# Substitutions in a minibinder against a DUF2087 protein

The target is a DUF2087 domain-containing protein from Fusibacter ferrireducens, and the sequence used may represent a single domain. Its binding site is a largely helical surface where hydrophobic side chains sit among acidic and basic ones. All structures and changes in binding described here came from computation, not experiment.

Target sequence: MQQGIERFLDEEGKLKLWPAKKAVQEQIYAHLAQKFTPGRDYTEHEVNAILASWHTFGDLFLLRRGLIESGWLLRERNGSRYWRNPERNEEQA

Starting binder, 90 residues: SREERKVRRARDEVRDMLIEEQNDLKKQPKQVRRYFFRAVERTAGGNERLKRRLLKALLEVLEEEYEKSKDPEVRRAIREFIRAVKERLQ

Structure prediction before any mutation:
């Protein structure tokens, strides 16, 4: 499942580079989504903390926006609550 | 025309994102600007005339949101964003 993105990760599994190709970006979003527990609610601060733990280049907005636009995460319109999209929790290797 | 529809759709999307992402606009303004400029490059696809039209549309939306905002931090972030767009239009 994640073999196509290994070159974009460091030795600790943190995302160190952002790919240009959308197909690879989608694989990265799927990878990052796995760091969130299905059925659990998160504040925006908690989402940011998880993303900060799993990438090195300091672009939280890129990653969080991508998770929302890809449909891996859902949120309240005001950003008060985030959660894994139940319709995508079944997509595993 | 197809370009006119692309620009109109992009204008609406930018407006919605600026409203939704006010916290990041204040706290992470460079990341927000980078995201929008990457989106302009992708949508333009190398078409310089379309790129300029998209940048002008972004500028118009930013000016609208500047006038609407009462939050000094948001207004400052938008002013810096406007400056960055104008630099790209030179």
């Amino acid at each position: 499942m994640q073999q196509g993105i290994e070159r974009f990760l460091d030795e600790e599994g943190k995302l160190k580079l952002w790919p240009a190709k959308k197909a690879v970006q989608e694989q990265i979003y799927a990878h990052l989504a796995q760091k969130f527990t299905p059925g659990r609610d998160y504040t925006e601060h908690e989402v940011n903390a998880i993303l900060a733990s799993w990438h090195t280049f300091g672009d939280l907005f890129l990653l969080r926006r991508g998770l929302i636009e890809s449909g891996w995460l859902l949120r309240e319109r005001n950003g008060s609550r985030y959660w894994r999209n139940p319709e995508r929790n079944e997509e595993q290797a | 025309s197809r370009e006119e529809r692309k620009v109109r759709r992009a204008r609406d999307e930018v407006r919605d994102m600026l409203i939704e992402e006010q916290n990041d606009l204040k706290k992470q303004p460079k990341q927000v600007r980078r995201y929008f400029f990457r989106a302009v490059e992708r949508t333009a696809g190398g078409n310089e005339r379309l790129k300029r039209r998209l940048l002008k549309a972004l500028l118009e939306v930013l000016e609208e949101e500047y006038e609407k905002s009462k939050d000094p931090e948001v207004r400052r972030a938008i002013r810096e964003f406007i400056r960055a767009v104008k630099e790209r239009l030179q």

The binder initially met target Phe61, Leu62 and Asp59 with its third helix. The end of its first helix, a loop and its second helix presented Glu20, Glu21 and Asp24 to target Arg64, Arg65 and Arg75. Every substitution was made in the binder, and each mutant was compared with the baseline, the best design up to that point.

## 1. Positions 21 and 31

With tyrosine in place of Glu21 and glutamate in place of Gln31, predicted binding was far weaker, and no reliable pose emerged. Glu21 had formed salt bridges with target Arg64, Arg65 and Arg75. Gln31 had hydrogen-bonded to the target backbone at Gly58, Leu60 and Phe61. Tyrosine lacks the charge and glutamate lacks the amide donor, so either could have been responsible.

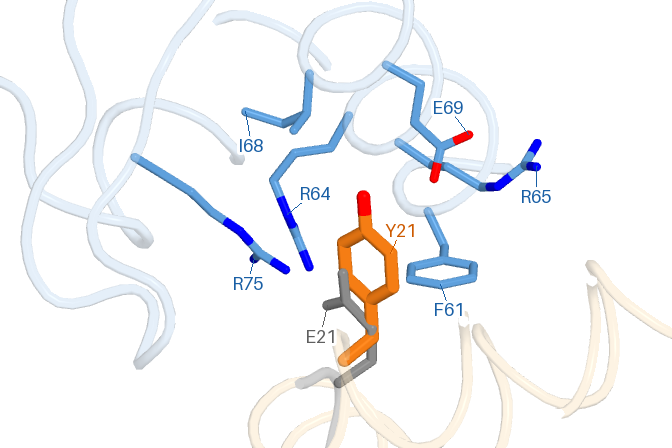
Tyrosine in place of Glu21 near target Arg64, Arg65 and Arg75, with the old side chain gray, the new one orange and target residues blue. Only one of the repeated predictions is pictured each time, with dashes for its possible hydrogen bonds; the discussion ignores those that don't recur across predictions.

## 2. Positions 21 and 24

Glutamine in place of Glu21 and tyrosine in place of Asp24 ranked far worse, leaving the binder's placement uncertain. Both acids had touched target Phe61 and paired with Arg64. Neutralizing them together probably left the target's arginine patch poorly matched.

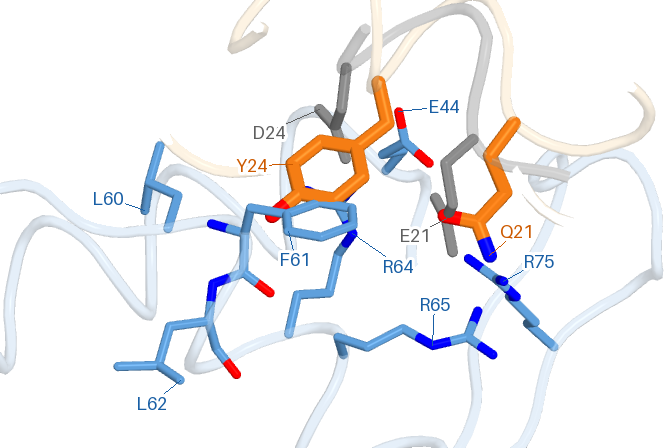
Gln21 and Tyr24, laid onto the earlier pose, near target Phe61, Arg64 and Arg65.

## 3. Positions 17 and 38

A mutant carrying glutamine in place of Met17 and phenylalanine in place of Arg38 was predicted to bind much worse and could not be docked dependably. Met17, in the first helix, had rested against target Arg65, while Arg38, in the third, had paired with target Asp59. A nonpolar contact and a complementary charge were altered together, so their effects could not be separated.

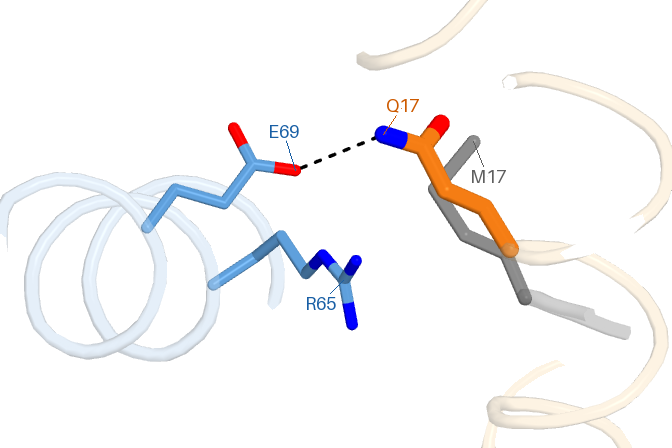
Glutamine in place of Met17, with target Arg65 and Glu69.

## 4. Positions 20, 28 and 34

Aspartate in place of Glu20, leucine in place of Gln28 and glutamine in place of Arg34 left predicted binding about the same. The shorter acid at 20 traded target Arg65 and Arg75 for Arg77. Leu28, in a loop, only grazed target Phe61, and Gln34 gave up the salt bridge to target Asp59. That bridge may have been dispensable, or its loss offset. The baseline was retained.

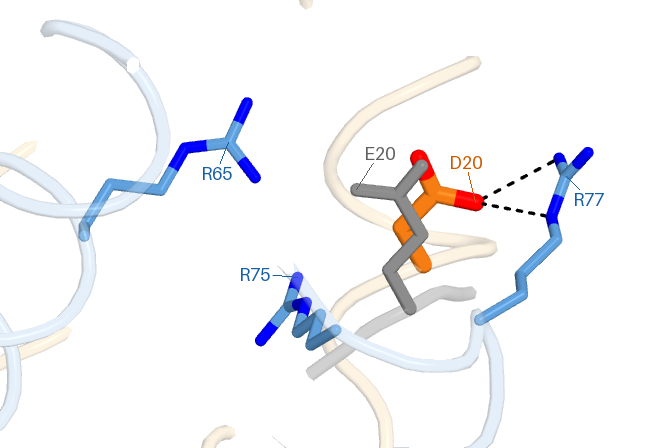
Aspartate in place of Glu20 among target Arg65, Arg75 and Arg77.

## 5. Positions 21, 23 and 31

Glutamine in place of Glu21, arginine in place of Asn23 and tyrosine in place of Gln31 were expected to hurt greatly. No credible complex was modelled. Asn23, in the second helix, had only brushed target Glu44, so the likelier causes were the lost charge at 21 and the lost amide at 31.

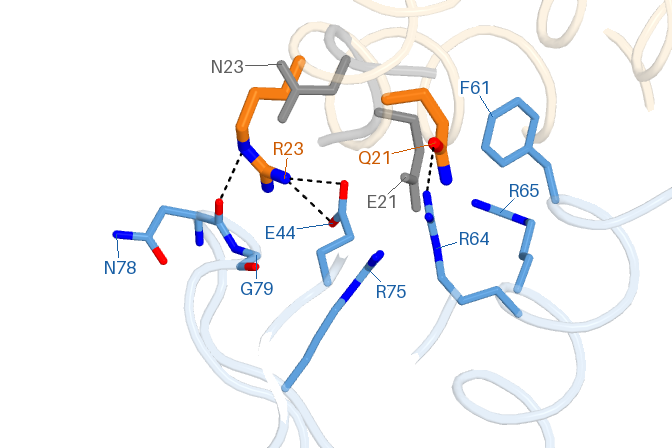
Gln21 and Arg23 near target Glu44, Arg64, Arg65 and Arg75.

## 6. Positions 35, 38 and 42

With aspartate in place of Tyr35, lysine in place of Arg38 and proline in place of Arg42, the design ranked far worse and had no trustworthy pose. Tyr35 had covered target Phe61, Leu62 and Arg65, a surface ill suited to a small acid. Lysine might not have reproduced Arg38's pairing with target Asp59, and proline could have distorted the third helix.

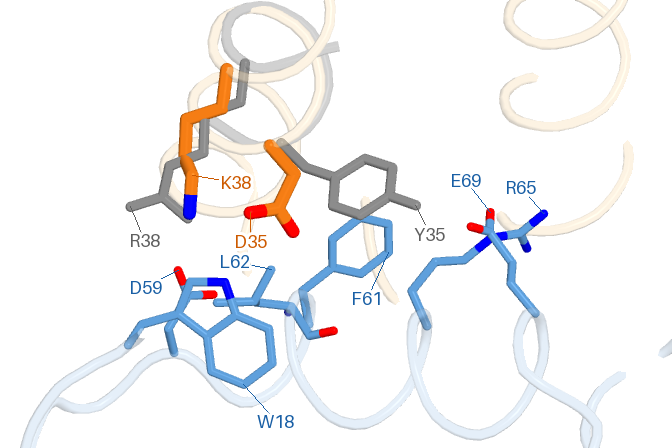
Asp35 and Lys38, laid onto the earlier pose, near target Asp59, Phe61 and Leu62.

## 7. Positions 21, 24, 35 and 38

Lysine in place of Glu21, glycine in place of Asp24, leucine in place of Tyr35 and tyrosine in place of Arg38 gave much weaker predicted binding. The pose was unresolved. These substitutions turned a positive charge toward the target's arginines and removed the partners of target Arg64 and Asp59, so they revealed little about leucine at 35 itself.

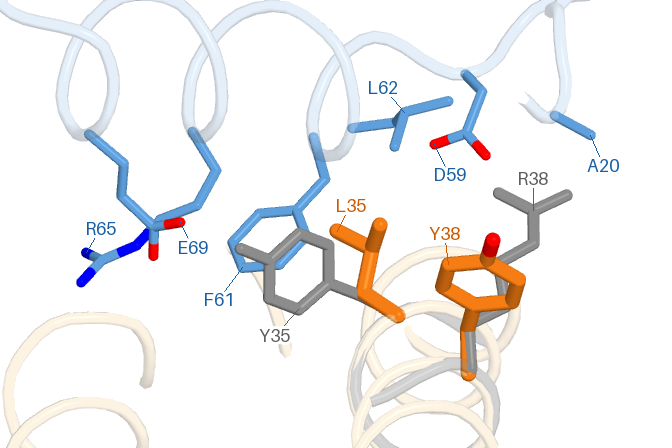
Leu35 and Tyr38, laid onto the earlier pose, near target Asp59, Phe61, Leu62 and Arg65.

## 8. Positions 20 and 24

Leucine in place of Glu20 and serine in place of Asp24 were predicted to bind worse. Leu20 lay against target Arg77, without the old salt bridges to Arg65 and Arg75. Ser24 still touched target Phe61 but offered Arg64 only a hydrogen bond, and binder Glu21 now sat near the like-charged target Glu44. Neutral contacts seemed a poor exchange for charge pairs.

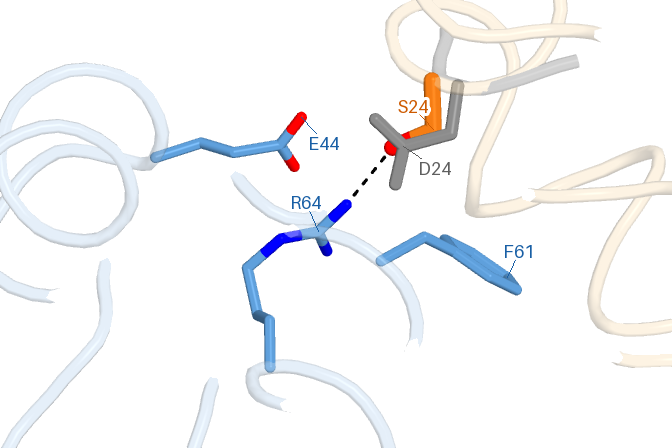
Serine in place of Asp24, with target Glu44, Phe61 and Arg64.

## 9. Positions 17 and 35

Predicted binding was weaker with tyrosine in place of Met17 and serine in place of Tyr35. Tyr17 made only glancing contact with target Phe61 and Arg65. Ser35 hydrogen-bonded to target Asp59 but no longer covered Phe61, Leu62 and Arg65. The binder shifted, and its Gln31 lost the bond to target Gly58, suggesting that the ring at 35 had helped seat the helix.

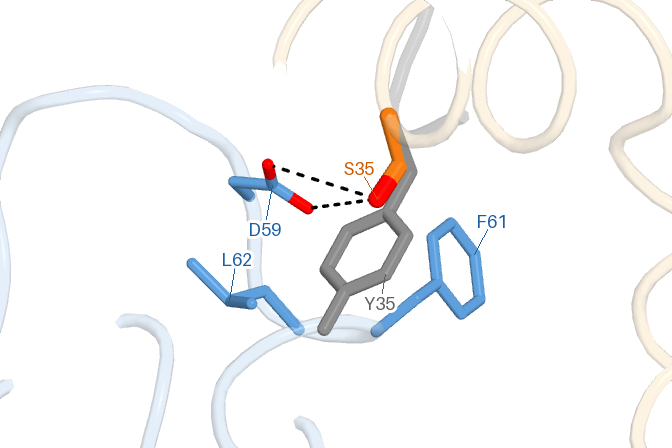
Serine in place of Tyr35 near target Asp59, Phe61 and Leu62, with the old binder laid onto the new pose.

## 10. Positions 17 and 42

Leucine in place of Met17 and glutamine in place of Arg42 ranked better, and this mutant became the baseline. Leu17 leaned on target Arg65 as methionine had, and position 42 still only skimmed target Lys22. The contacts did not explain the gain, although removing a positive charge near that lysine may have contributed.

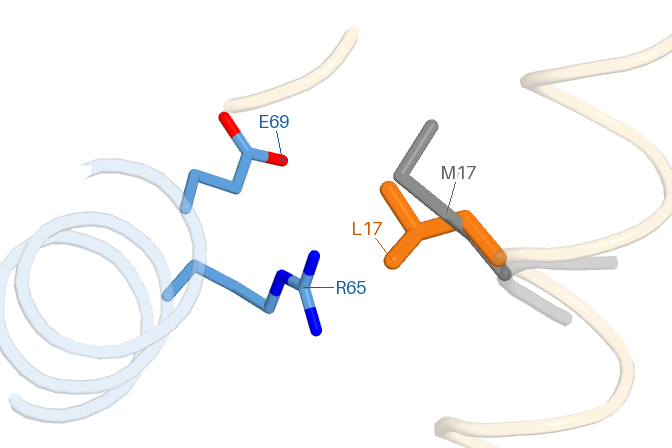
Leucine in place of Met17, with target Arg65 and Glu69.

## 11. Positions 33, 35 and 39

Glutamate in place of Arg33, phenylalanine in place of Tyr35 and arginine in place of Ala39 were expected to help, and all were carried forward. Phe35 kept the ring against target Phe61, Leu62 and Arg65 but lost the hydrogen bond to Glu69. Arg39, a helical turn away, formed a new salt bridge with that glutamate, plausibly a better partner for it. Position 33 had no lasting target contact before or after.

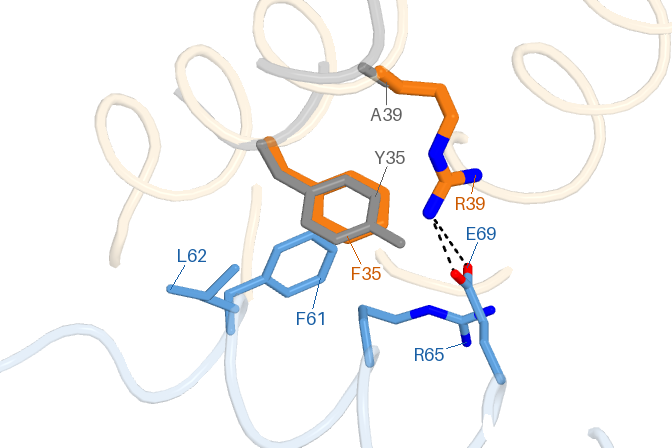
Phe35 and Arg39 with target Phe61, Leu62, Arg65 and Glu69.

## 12. Positions 20, 21, 31 and 32

The mutant with proline in place of Glu20, glutamine in place of Glu21, serine in place of Gln31 and leucine in place of Val32 ranked far worse. Its position on the target was indeterminate. Both acids facing target Arg75 were gone, serine was probably too short for Gln31's backbone bonds, and leucine added bulk where Val32 had met target Phe61.

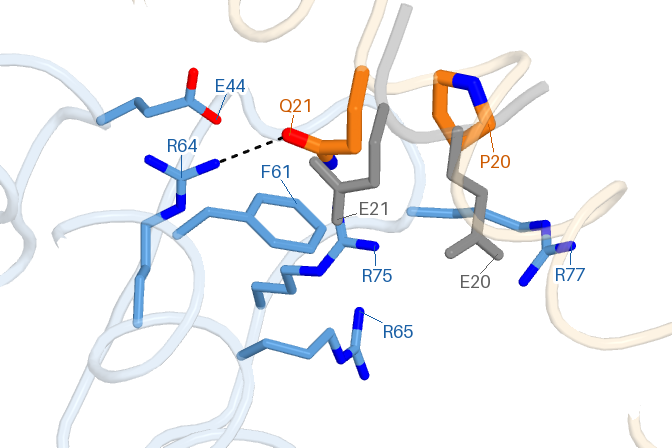
Gln21 and Pro20 near target Arg64, Arg65, Arg75 and Arg77.

## 13. Positions 21 and 88

Aspartate in place of Glu21 and glutamate in place of Arg88 made no clear difference to predicted binding, so the baseline stood. Asp21 preserved the salt bridges to target Arg64, Arg65 and Arg75 and still touched Phe61, suggesting that charge mattered more than length. Position 88, in the fifth helix, did not engage the target.

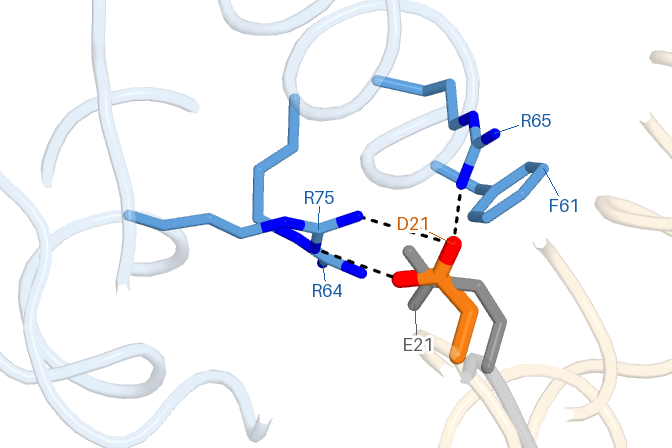
Aspartate in place of Glu21, with target Phe61, Arg64, Arg65 and Arg75.

## 14. Positions 13 and 38

With alanine in place of Glu13 and lysine in place of Arg38, the design was predicted to bind worse. Ala13 removed an acid from the first helix near target Glu69, which should have eased repulsion. Lys38, however, lost the salt bridge to target Asp59 and only brushed Trp18 and Leu62. Positive charge alone apparently did not replace arginine's reach and flat guanidinium group.

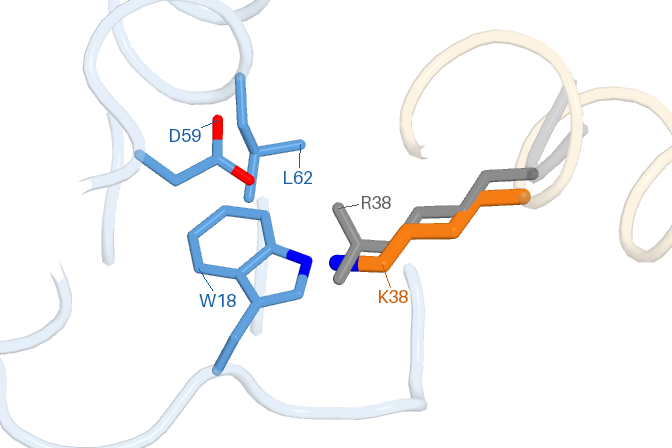
Lysine in place of Arg38, with target Trp18, Asp59 and Leu62.

## 15. Positions 13, 34 and 35

Asparagine in place of Glu13, glutamate in place of Arg34 and tyrosine in place of Phe35 made predicted binding far weaker. Asn13 held no target contact, and Tyr35 kept the ring contacts and restored the hydrogen bond to target Glu69. Glu34 was the likeliest cause, since it turned a salt bridge with target Asp59 into a meeting of like charges.

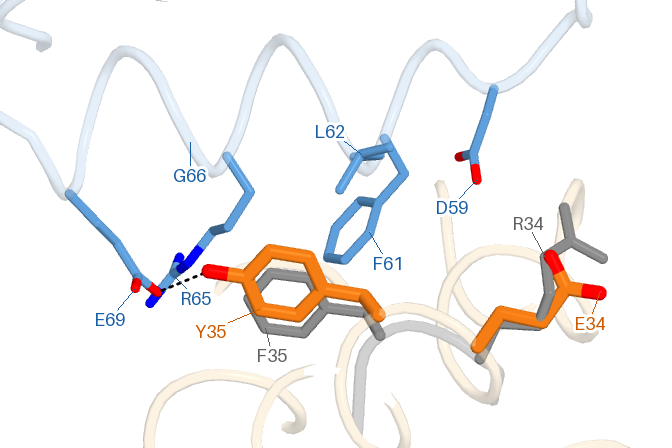
Tyr35 and Glu34 near target Asp59, Phe61, Leu62 and Glu69.

## 16. Positions 20 and 31

Isoleucine in place of Glu20 and glycine in place of Gln31 ranked much worse. Ile20 lost the salt bridge to target Arg75 and scarcely reached it or Arg77. Gly31 could not make the side-chain hydrogen bonds to the target backbone at Gly58, Leu60 and Phe61, and may also have loosened the helix.

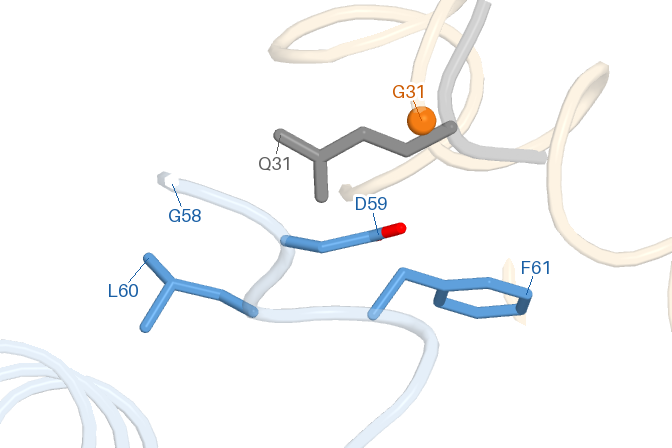
Glycine in place of Gln31, with target Gly58, Asp59, Leu60 and Phe61.

## 17. Positions 21 and 38

Arginine in place of Glu21 and histidine in place of Arg38 were expected to hurt severely, and no convincing pose was found. Arg21 reversed the charge facing target Arg64, Arg65 and Arg75. Histidine, shorter and mostly neutral, was unlikely to maintain the pairing with target Asp59.

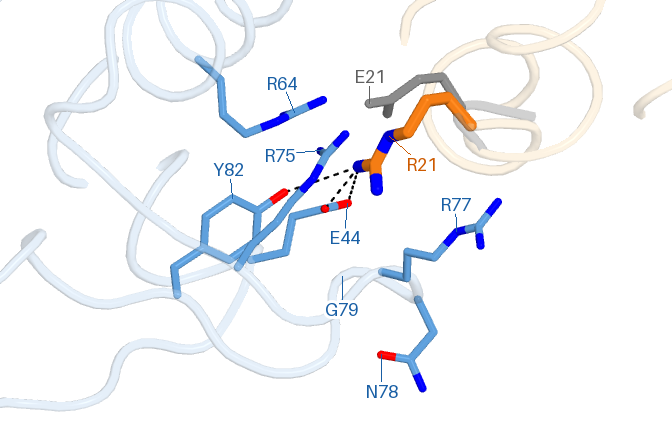
Arginine in place of Glu21 near target Arg64, Arg75 and Arg77.

## 18. Positions 13 and 21

Alanine in place of Glu13 and aspartate in place of Glu21 were predicted to bind better and formed the new baseline. Ala13 removed the like charge near target Glu69, and its backbone hydrogen-bonded to target Arg65. Asp21 kept its arginine partners despite nearing target Glu44. Binder Leu17 also reached target Phe61, and Gln42 bonded to target Gln25. Given mutant 13, alanine seemed the likelier contributor, which would implicate Lys38 in mutant 14, though neither was tested alone.

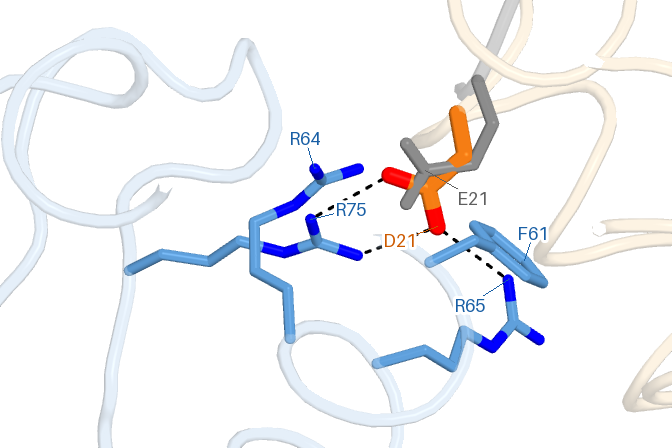
Aspartate in place of Glu21, with target Phe61, Arg64, Arg65 and Arg75.

## 19. Positions 9, 12, 36 and 85

Predicted binding was stronger with lysine in place of Arg9, asparagine in place of Asp12, leucine in place of Phe36 and alanine in place of Val85, and all were kept. None of the new residues held a target contact, and only Phe36 had grazed target Arg65. Binder Leu17 and Glu20 regained contact with that arginine, while Ala13 lost its bond to it and Asp21 lost target Arg64. These mixed changes did not readily explain the gain.

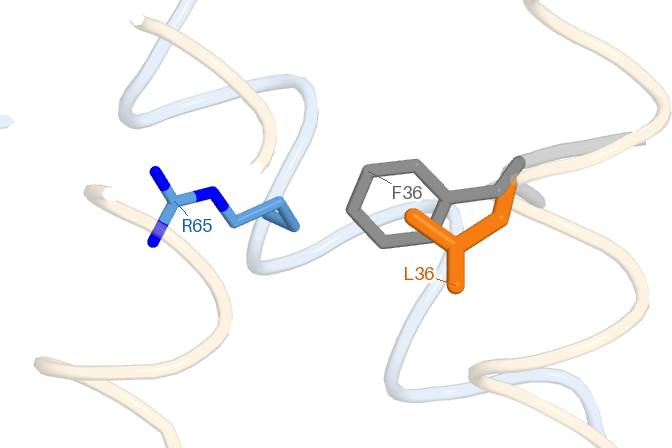
Leucine in place of Phe36, with target Arg65.

## The final design

Mutant 19 was the best overall, combining the substitutions from mutants 10, 11, 18 and 19. It ranked far better than the start, and its interface was modelled with confidence.

Final binder: SREERKVRKARNAVRDLLIEDQNDLKKQPKQVERFLFRRVEQTAGGNERLKRRLLKALLEVLEEEYEKSKDPEVRRAIREFIRAAKERLQ

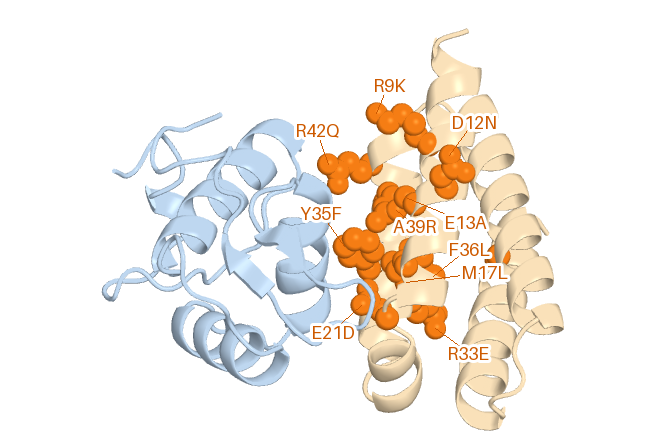
The final complex, with the target pale blue, the binder pale orange and side chains that differ from the start as orange spheres.

## What the target wants

The predictions favored acids at binder positions 20, 21 and 24, facing target Arg64, Arg65 and Arg75. Either glutamate or aspartate served at 21, whereas every mutant that removed this charge ranked far worse, always alongside other substitutions.

They also favored nonpolar cover for target Phe61, Leu62 and the stem of Arg65, supplied by an aromatic ring at binder position 35 with Leu17 and Val32 nearby. Binder Gln31 appeared to anchor the third helix to the target backbone, and no mutant replacing it fared well.

Around that core, the preferred binder had Arg34 facing target Asp59, Arg39 facing target Glu69, Gln42 bonding to target Gln25, and alanine at 13. Every mutant replacing Arg38 ranked worse, although in the final model it lay against target Trp18 instead of pairing with Asp59.

The predictions argued against neutral or positive residues facing the arginine patch, acids near target Asp59 or Glu69, and small polar residues at binder position 35. Because substitutions always came in groups, these preferences remained inferences about individual positions.